A tryptophan on one of the target's helices lies near the middle of this binding site, between an asparagine-bearing loop and a stretch of a second helix. The target is a bacterial YlxR domain-containing protein, and the binder is a nanobody. All structures and binding outcomes here come from computation, not experiment.

Target: MSRKHVPIRFCVGCGKRSPKQELIRIRVDAKGSLVVGEQGEGRGAYLHNDPSCWEAFGARKGLVRSLRRSVERDVRQALVRKLAGTAKQD

Starting nanobody: QVQLVESGGGLVRTGGSLRLSCAASGSISGYFFMKWYRQAPGLQREWIATIGSSGGTMYASSVEGRFTGSRENEETVYLYLNNLEPEDTAVYYCEVVEIRTFKSYWGQGTQVTVSS

Folding the sequences together gives this model.
Amino acid sequence: MSRKHVPIRFCVGCGKRSPKQELIRIRVDAKGSLVVGEQGEGRGAYLHNDPSCWEAFGARKGLVRSLRRSVERDVRQALVRKLAGTAKQD
Amino acid sequence: QVQLVESGGGLVRTGGSLRLSCAASGSISGYFFMKWYRQAPGLQREWIATIGSSGGTMYASSVEGRFTGSRENEETVYLYLNNLEPEDTAVYYCEVVEIRTFKSYWGQGTQVTVSS
């Protein structure tokens, strides 16, 4: 009774499940900031590529279960700004 | 490589409307952000809208309620500019960001000029 191997993750914004490749991976770096990308070991959290999910994630604070740690609202909001607006091109 | 073409700019009077479009070469379904920016002469480029893979939108406060973004299909998004003001005069650009690599692709821009 084998099922097809499709890595599934929860979106930390809306709570719905999706294939991992449809999601943005985020993690907490050594300074406690949220960073995006495939790099880095350990647990990641995942977000849909959709502003509504980014806004939902950014509006809360506290525990992020998939990261097993609290993430403050200002740290979440910094990620939302990075995703919504392009980082300055300098 | 993805190429982007903006169109729909032009000259319009205050209070007028325009529809901008951004068309990508080839499929970008499900894996790219499409974002709109504008740049007035002598100013830094300003983010104004993001349209996600599912058509969800987010806007800068300076344009919220007047501009509406929509996803036409896997290759094309629109930006509807309503109640235009002279301060909206700028070159409007679209950017596509590849979700896995965060690599950016930009169009050439389309000029919007709003006269009084």

Numbering runs sequentially along each chain, with no antibody scheme. Mutations are always in the binder, and each candidate is compared with the parent sequence, the best design so far.

At the start, binder F33 and T50 rest on that tryptophan, target W54. CDR1 and CDR2 hydrogen-bond to target N49, while CDR3 covers a hydrophobic patch formed by target L23, I24, V36 and L83.

## Candidate 1: K35P/G52R/T57S

K35, in CDR1, hydrogen-bonds to the backbone of target L83 and leans on A84. In CDR2, G52 grazes target N49, D50 and P51, and T57 grazes P51.

Following these mutations, the complex shows impaired predicted binding, and no reliable pose emerges. Proline cannot supply lysine's hydrogen bond, and arginine may be too large for position 52.

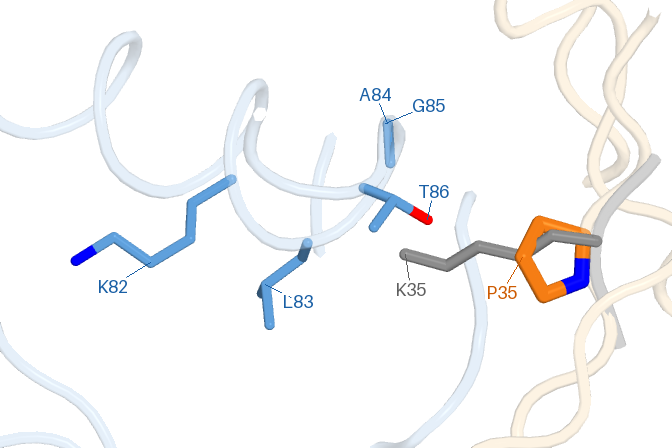
K35P (old side chain gray, new orange) on the earlier pose, beside target residues K82 to T86 (blue). Throughout, dashed lines are the polar contacts of just the one model drawn; the text follows the consensus of the predictions, so the two can differ.

## Candidate 2: T57L/M58K/E95H

T57 only brushes target P51, while M58 lies against target P51, E55 and A84. E95, in CDR3, has no lasting contact.

The variant's predicted engagement with the target fades. Its placement is uncertain, so contacts offer no explanation.

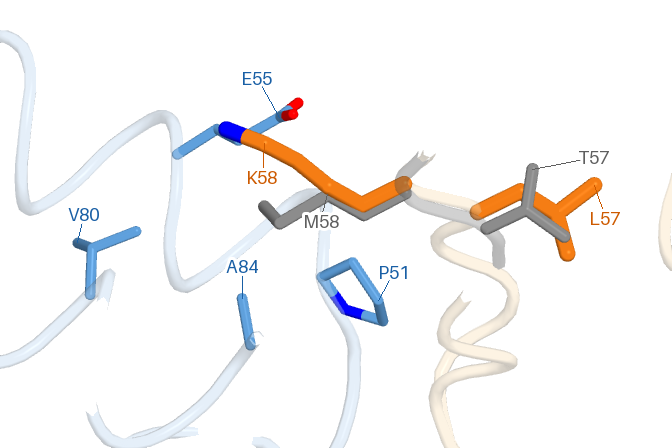
M58K and T57L on the earlier pose, with target P51, E55, V80 and A84.

## Candidate 3: S29F/G30R/M58E

Neither S29 nor G30, both in CDR1, holds a steady contact. M58 still covers target P51, E55 and A84.

If these mutations go ahead, the parent sequence is predicted to be far outperformed, so all are carried forward. The pose shifts. R30 hydrogen-bonds to the target backbone at K20, Q21 and L23 and forms a salt bridge with E38. E58 pairs with target K88, while F29 stays unengaged. Binder K35 and W47 lose their hydrogen bonds, but the new charge pairs plausibly more than compensate.

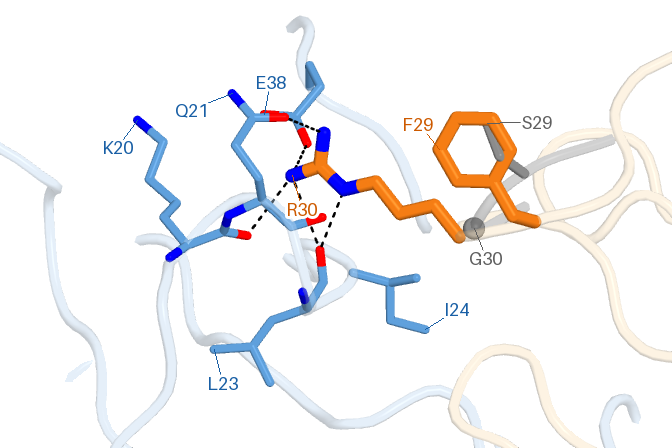
G30R and S29F, with the old binder laid onto the new pose, near target K20, Q21, L23 and E38.

## Candidate 4: R30Y/G52S/G56I/R100Y

R30 holds the target's K20–L23 loop and E38. G52 skims the target's N49 loop, G56 makes a backbone hydrogen bond to D50, and R100, in CDR3, rests on target V36 and G37.

As long as these mutations are included, the binder is expected to fall far short of the parent sequence. No dependable pose is found. Tyrosine cannot reproduce R30's salt bridge, which may be part of the cost.

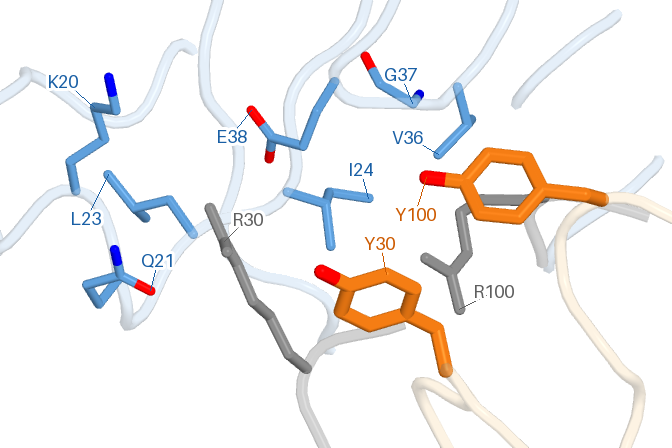
R30Y and R100Y on the earlier pose, with target K20, Q21, V36, G37 and E38.

## Candidate 5: Y31Q/F32L/S53Y

Y31 spreads across target I24, V36, G37 and E38, hydrogen-bonding to E38 and the R25 backbone. F32 and S53 both bond to target N49 through their backbones, and S53 also to D50.

In simulations, this variant binds far less favorably and has no convincing placement. Glutamine gives up a broad aromatic surface, and tyrosine at 53 may crowd a close backbone pairing.

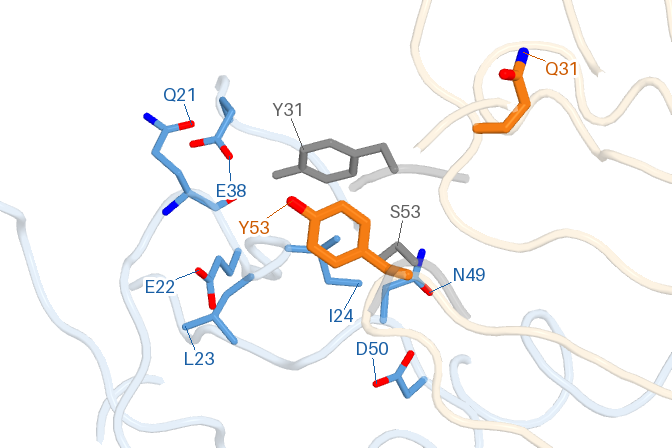
Y31Q and S53Y on the earlier pose, with target I24, E38, N49 and D50.

## Candidate 6: Y31K/F33M/T50H

Y31 covers target I24 and V36 through E38. F33 sits against target W54 and L83, and T50 against P51 and W54.

These substitutions sharply reduce predicted affinity, leaving the pose unresolved. Losing aromatic rings while changing the residues that meet target W54 probably spoils the hydrophobic fit.

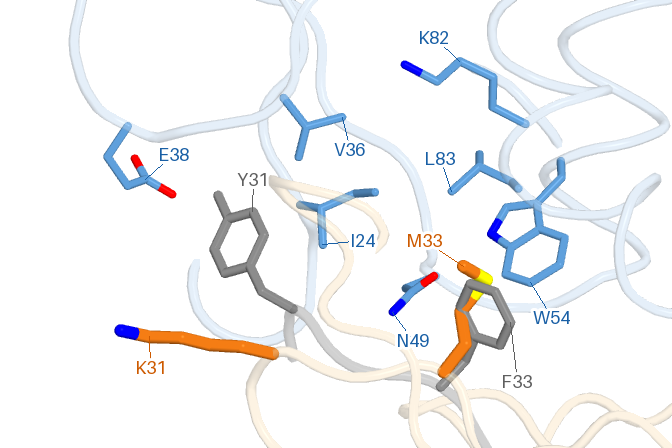
Y31K and F33M on the earlier pose, with target I24, V36, W54 and L83.

## Candidate 7: R30L/T50Y/E58R

R30 and E58 form salt bridges with target E38 and K88, respectively. T50 nestles against target P51 and W54.

Following these changes, modelled binding is severely impaired, with no trustworthy pose. Leucine removes one charge pair, arginine could turn the other into repulsion, and tyrosine may not fit where threonine did.

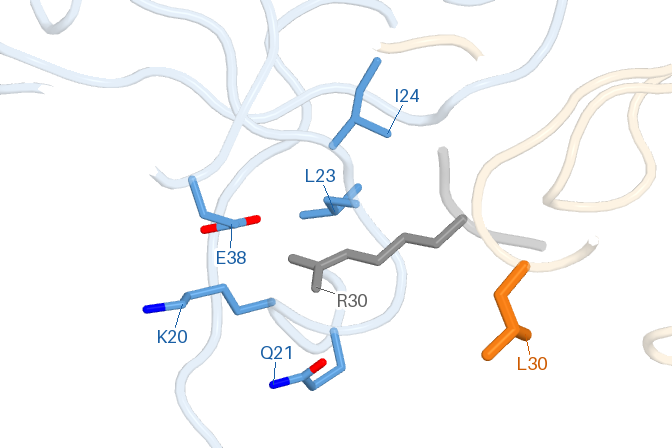
R30L on the earlier pose, with target K20, Q21, L23 and E38.

## Candidate 8: F32L/F33L/G56S/F102I

F32 and G56 make backbone hydrogen bonds to target N49 and D50, respectively. F33 touches target W54 and L83, and F102, in CDR3, touches K82 and L83.

Predicted engagement with the target weakens. L32 keeps its backbone bond and S56 bonds to target D50. L33 retains target W54, but both it and I102 leave L83 and touch T86, and binder R30 loses some hydrogen bonds. The smaller side chains may cover the hydrophobic surface less well.

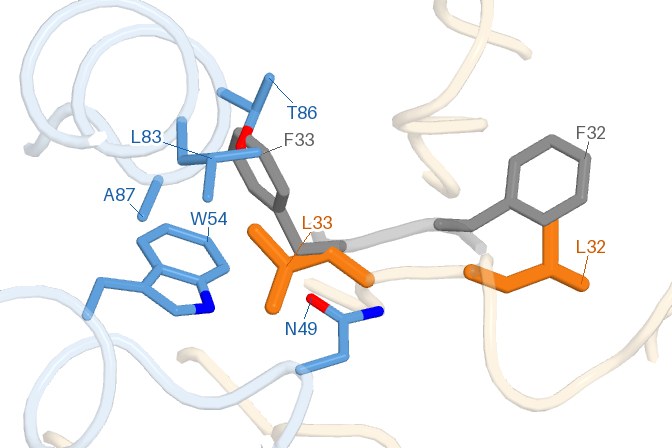
F33L and F32L, with target N49, W54, L83, T86 and A87.

## Candidate 9: S53G/E58M/R100K

S53 lies against target N49, with backbone bonds to it and D50. E58 touches target P51 and pairs with K88, and R100 rests on target V36 and G37.

With these mutations, the parent sequence is predicted to be outperformed, and this candidate replaces it. The pose shifts again. K100 takes over R30's former role, bonding to the backbone of target K20 and L23 and pairing with E38, while R30 forms a salt bridge with target E22. G53 keeps the backbone pairing with target N49, and M58 regains its original contacts. Giving each of these target glutamates a positive partner may explain the gain.

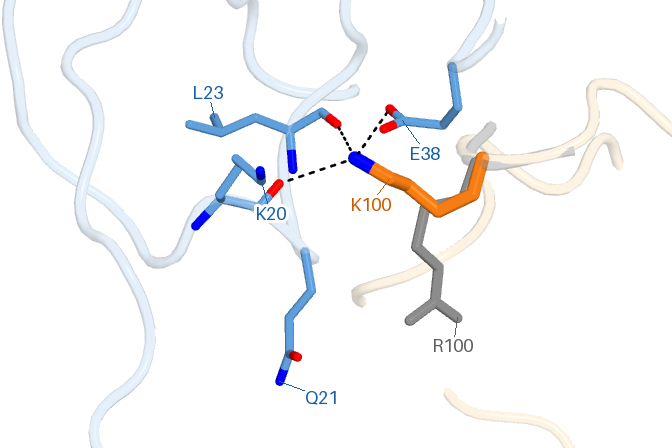
R100K, with the old binder laid onto the new pose, near target K20, Q21, L23 and E38.

## Candidate 10: F32Y/S54L/T57V/F102M

F32 and S54 bond through their backbones to target N49 and D50, respectively. T57 skims target P51, and F102 covers target I24, V36 and L83.

With this set included, the binder is expected to outbind the parent sequence, and it becomes the new parent. L54 keeps its backbone bond and adds side-chain contact with target H48 and D50, a plausible source of the gain, though no mutation is tested alone. Y32 and V57 behave like their predecessors, and M102 touches only target V36.

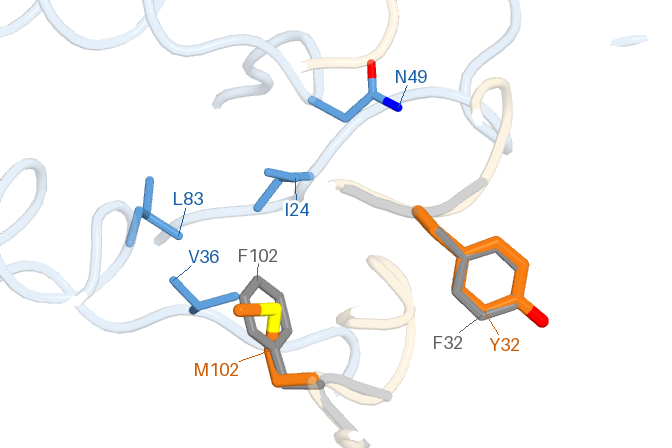
F102M and F32Y, with target I24, V36, N49 and L83.

## Candidate 11: F33W/K35F/L54I/K100R

F33 now sits among target I24, N49, W54 and L83, and K35 again bonds to the L83 backbone. L54 lies on target H48 and D50, and K100 holds the target's K20–L23 loop and E38.

In simulations, the variant binds much less favorably and finds no credible pose. Tryptophan may overfill the space at 33, and phenylalanine cannot make K35's hydrogen bond.

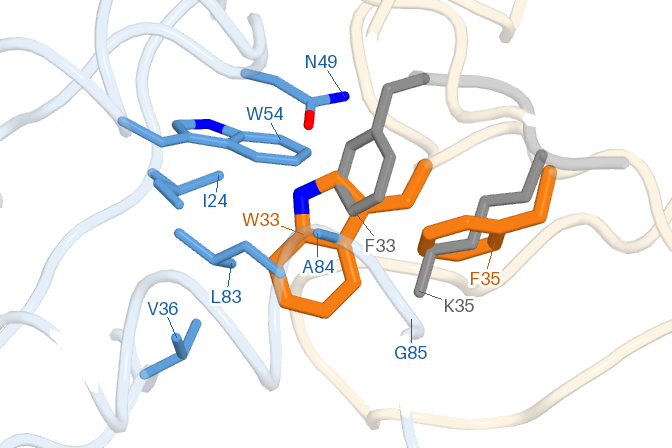
F33W and K35F, with target I24, N49, W54, L83 and A84.

## Candidate 12: F33Y/L54I/I99E

F33 occupies its niche beside target W54, and L54 covers target H48 and D50. I99, in CDR3, presses on target E22, L23 and I24.

The substitutions greatly reduce predicted affinity, and the pose is uncertain. Glutamate at 99 would bring negative charge to a hydrophobic spot beside target E22, a likely penalty, and tyrosine's hydroxyl may suit position 33 poorly.

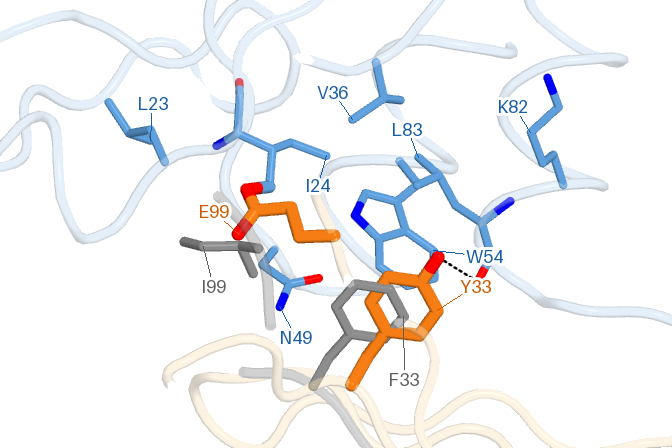
F33Y and I99E, with target L23, I24, N49, W54 and L83.

## Candidate 13: F33V/K35I/G53T/G56Y

F33 and K35 both reach target L83, with F33 also on I24, N49 and W54. G53 and G56 make backbone bonds along the target's N49–D50 loop.

Following these mutations, the complex shows greatly impaired predicted binding. In a shifted pose, V33 touches only target N49, and I35 moves to A87. T53 adds a hydrogen bond to target N49 and Y56 reaches P51 and S52, but these gains apparently cannot offset lost hydrophobic contact and lost hydrogen bonds from binder F29, Y32, K35 and W47.

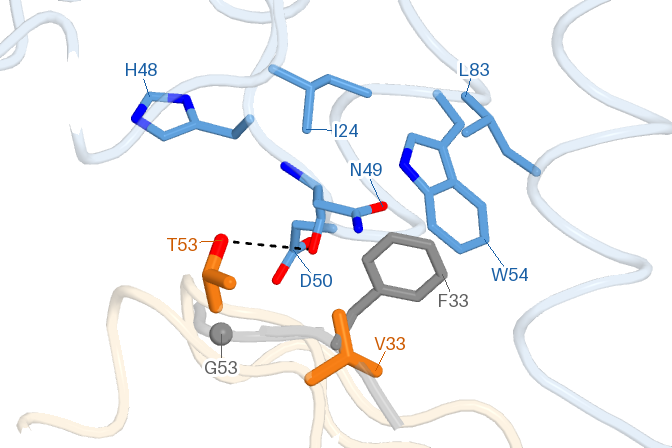
F33V and G53T, with target I24, N49, D50, W54 and L83.

## Candidate 14: R30G/G53S/L54S/M102F

R30 pairs with target E22, and G53 bonds to target N49 and D50. L54 rests on target H48 and D50, and M102 on V36.

Modelled engagement fades steeply. G30 makes no steady contact, S53 keeps only the bond to target N49, and S54 merely grazes that loop. F102 still touches target V36. All of these restore starting residues, and the lost salt bridge and leucine contacts are the likeliest costs.

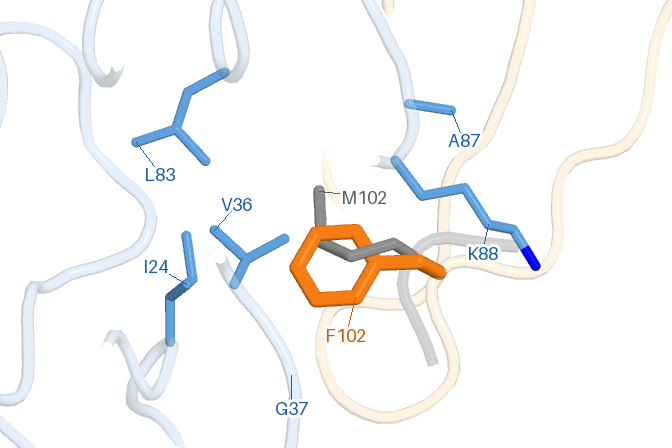
M102F, with target I24, V36, G37 and L83.

## Candidate 15: Y32L/G52A/G56Y

Y32 and G56 make backbone bonds to target N49 and D50, respectively, while G52 lightly touches target N49 through P51.

If these changes go ahead, the parent sequence is predicted to remain by far the better binder. The variant has no reliable pose. The glycines may provide clearance or a backbone shape that this CDR2 turn needs.

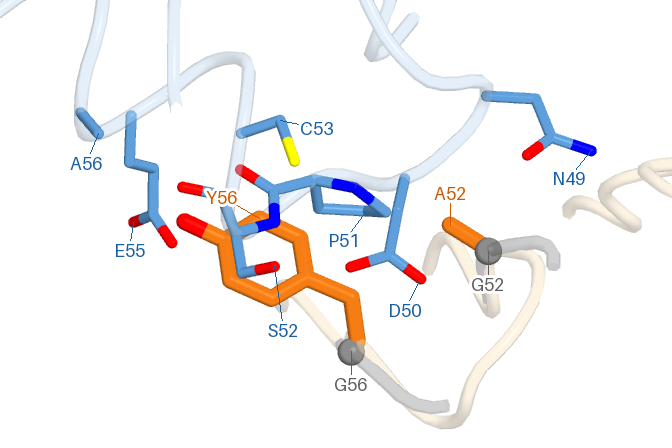
G52A and G56Y on the earlier pose, with target N49, D50, P51 and S52.

## Candidate 16: F33T/G52W/G55H

F33 contacts target I24, N49, W54 and L83. G52 skims the target's N49 loop, and G55 bonds to D50 through its backbone.

Carrying these mutations, the binder is expected to trail the parent sequence badly. It adopts a different pose, with W52 against target N49, P51, W54 and A87. T33 bonds to target T86, and H55 only brushes D50. The bulky tryptophan seems to displace the original arrangement without making up for it.

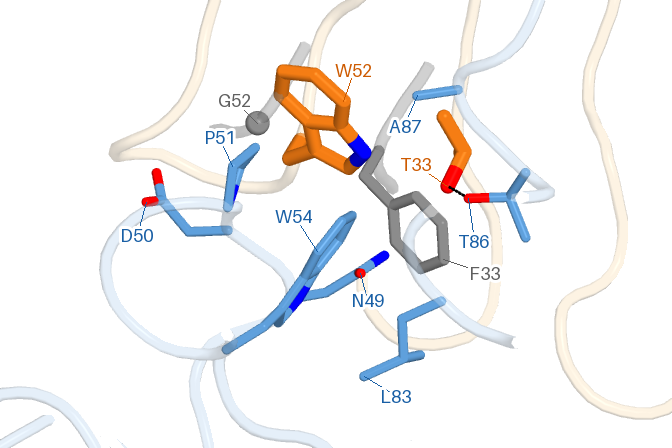
G52W and F33T, with target N49, P51, W54, T86 and A87.

## The resulting design

Candidate 10 is the best overall, with a confidently modelled interface and predicted binding far better than the start. It carries S29F/G30R/F32Y/S53G/S54L/T57V/R100K/F102M.

Final nanobody: QVQLVESGGGLVRTGGSLRLSCAASGSIFRYYFMKWYRQAPGLQREWIATIGGLGGVMYASSVEGRFTGSRENEETVYLYLNNLEPEDTAVYYCEVVEIKTMKSYWGQGTQVTVSS

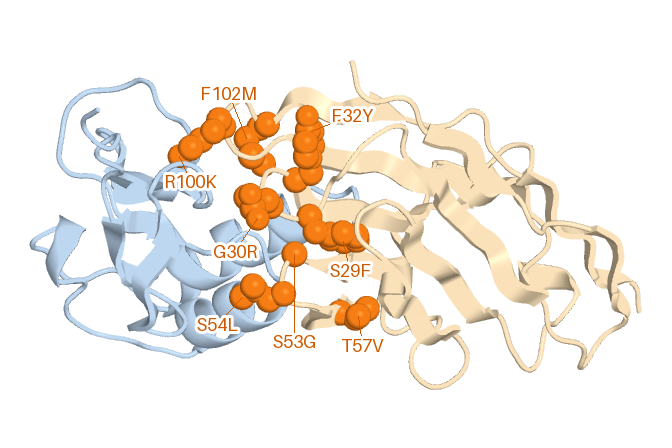
The final complex, with the target pale blue, the binder pale orange and side chains that differ from the start as orange spheres.

## What this target wants

The predictions favor a hydrophobic center: binder F33 against target I24, W54 and L83, a compact T50 beside W54, I99 on L23 and I24, and M58 on P51. Every candidate replacing F33 fares worse, although always alongside other mutations. Nearby, binder K35 and W47 supply hydrogen bonds to the target backbone at L83 and A84.

Along the target's N49–D50 loop, they favor backbone hydrogen bonds from CDR1 and a glycine-rich CDR2, with leucine at binder position 54 covering target H48. At the acidic edge, they favor positive side chains, R30 for target E22 and K100 for target E38, alongside an aromatic residue at binder position 31.

Changes to avoid, judging from these combined mutations, are any side chain at binder position 52, bulk at 50 or 56, negative charge at 99, positive charge at 58, and loss of R30, F33 or K35.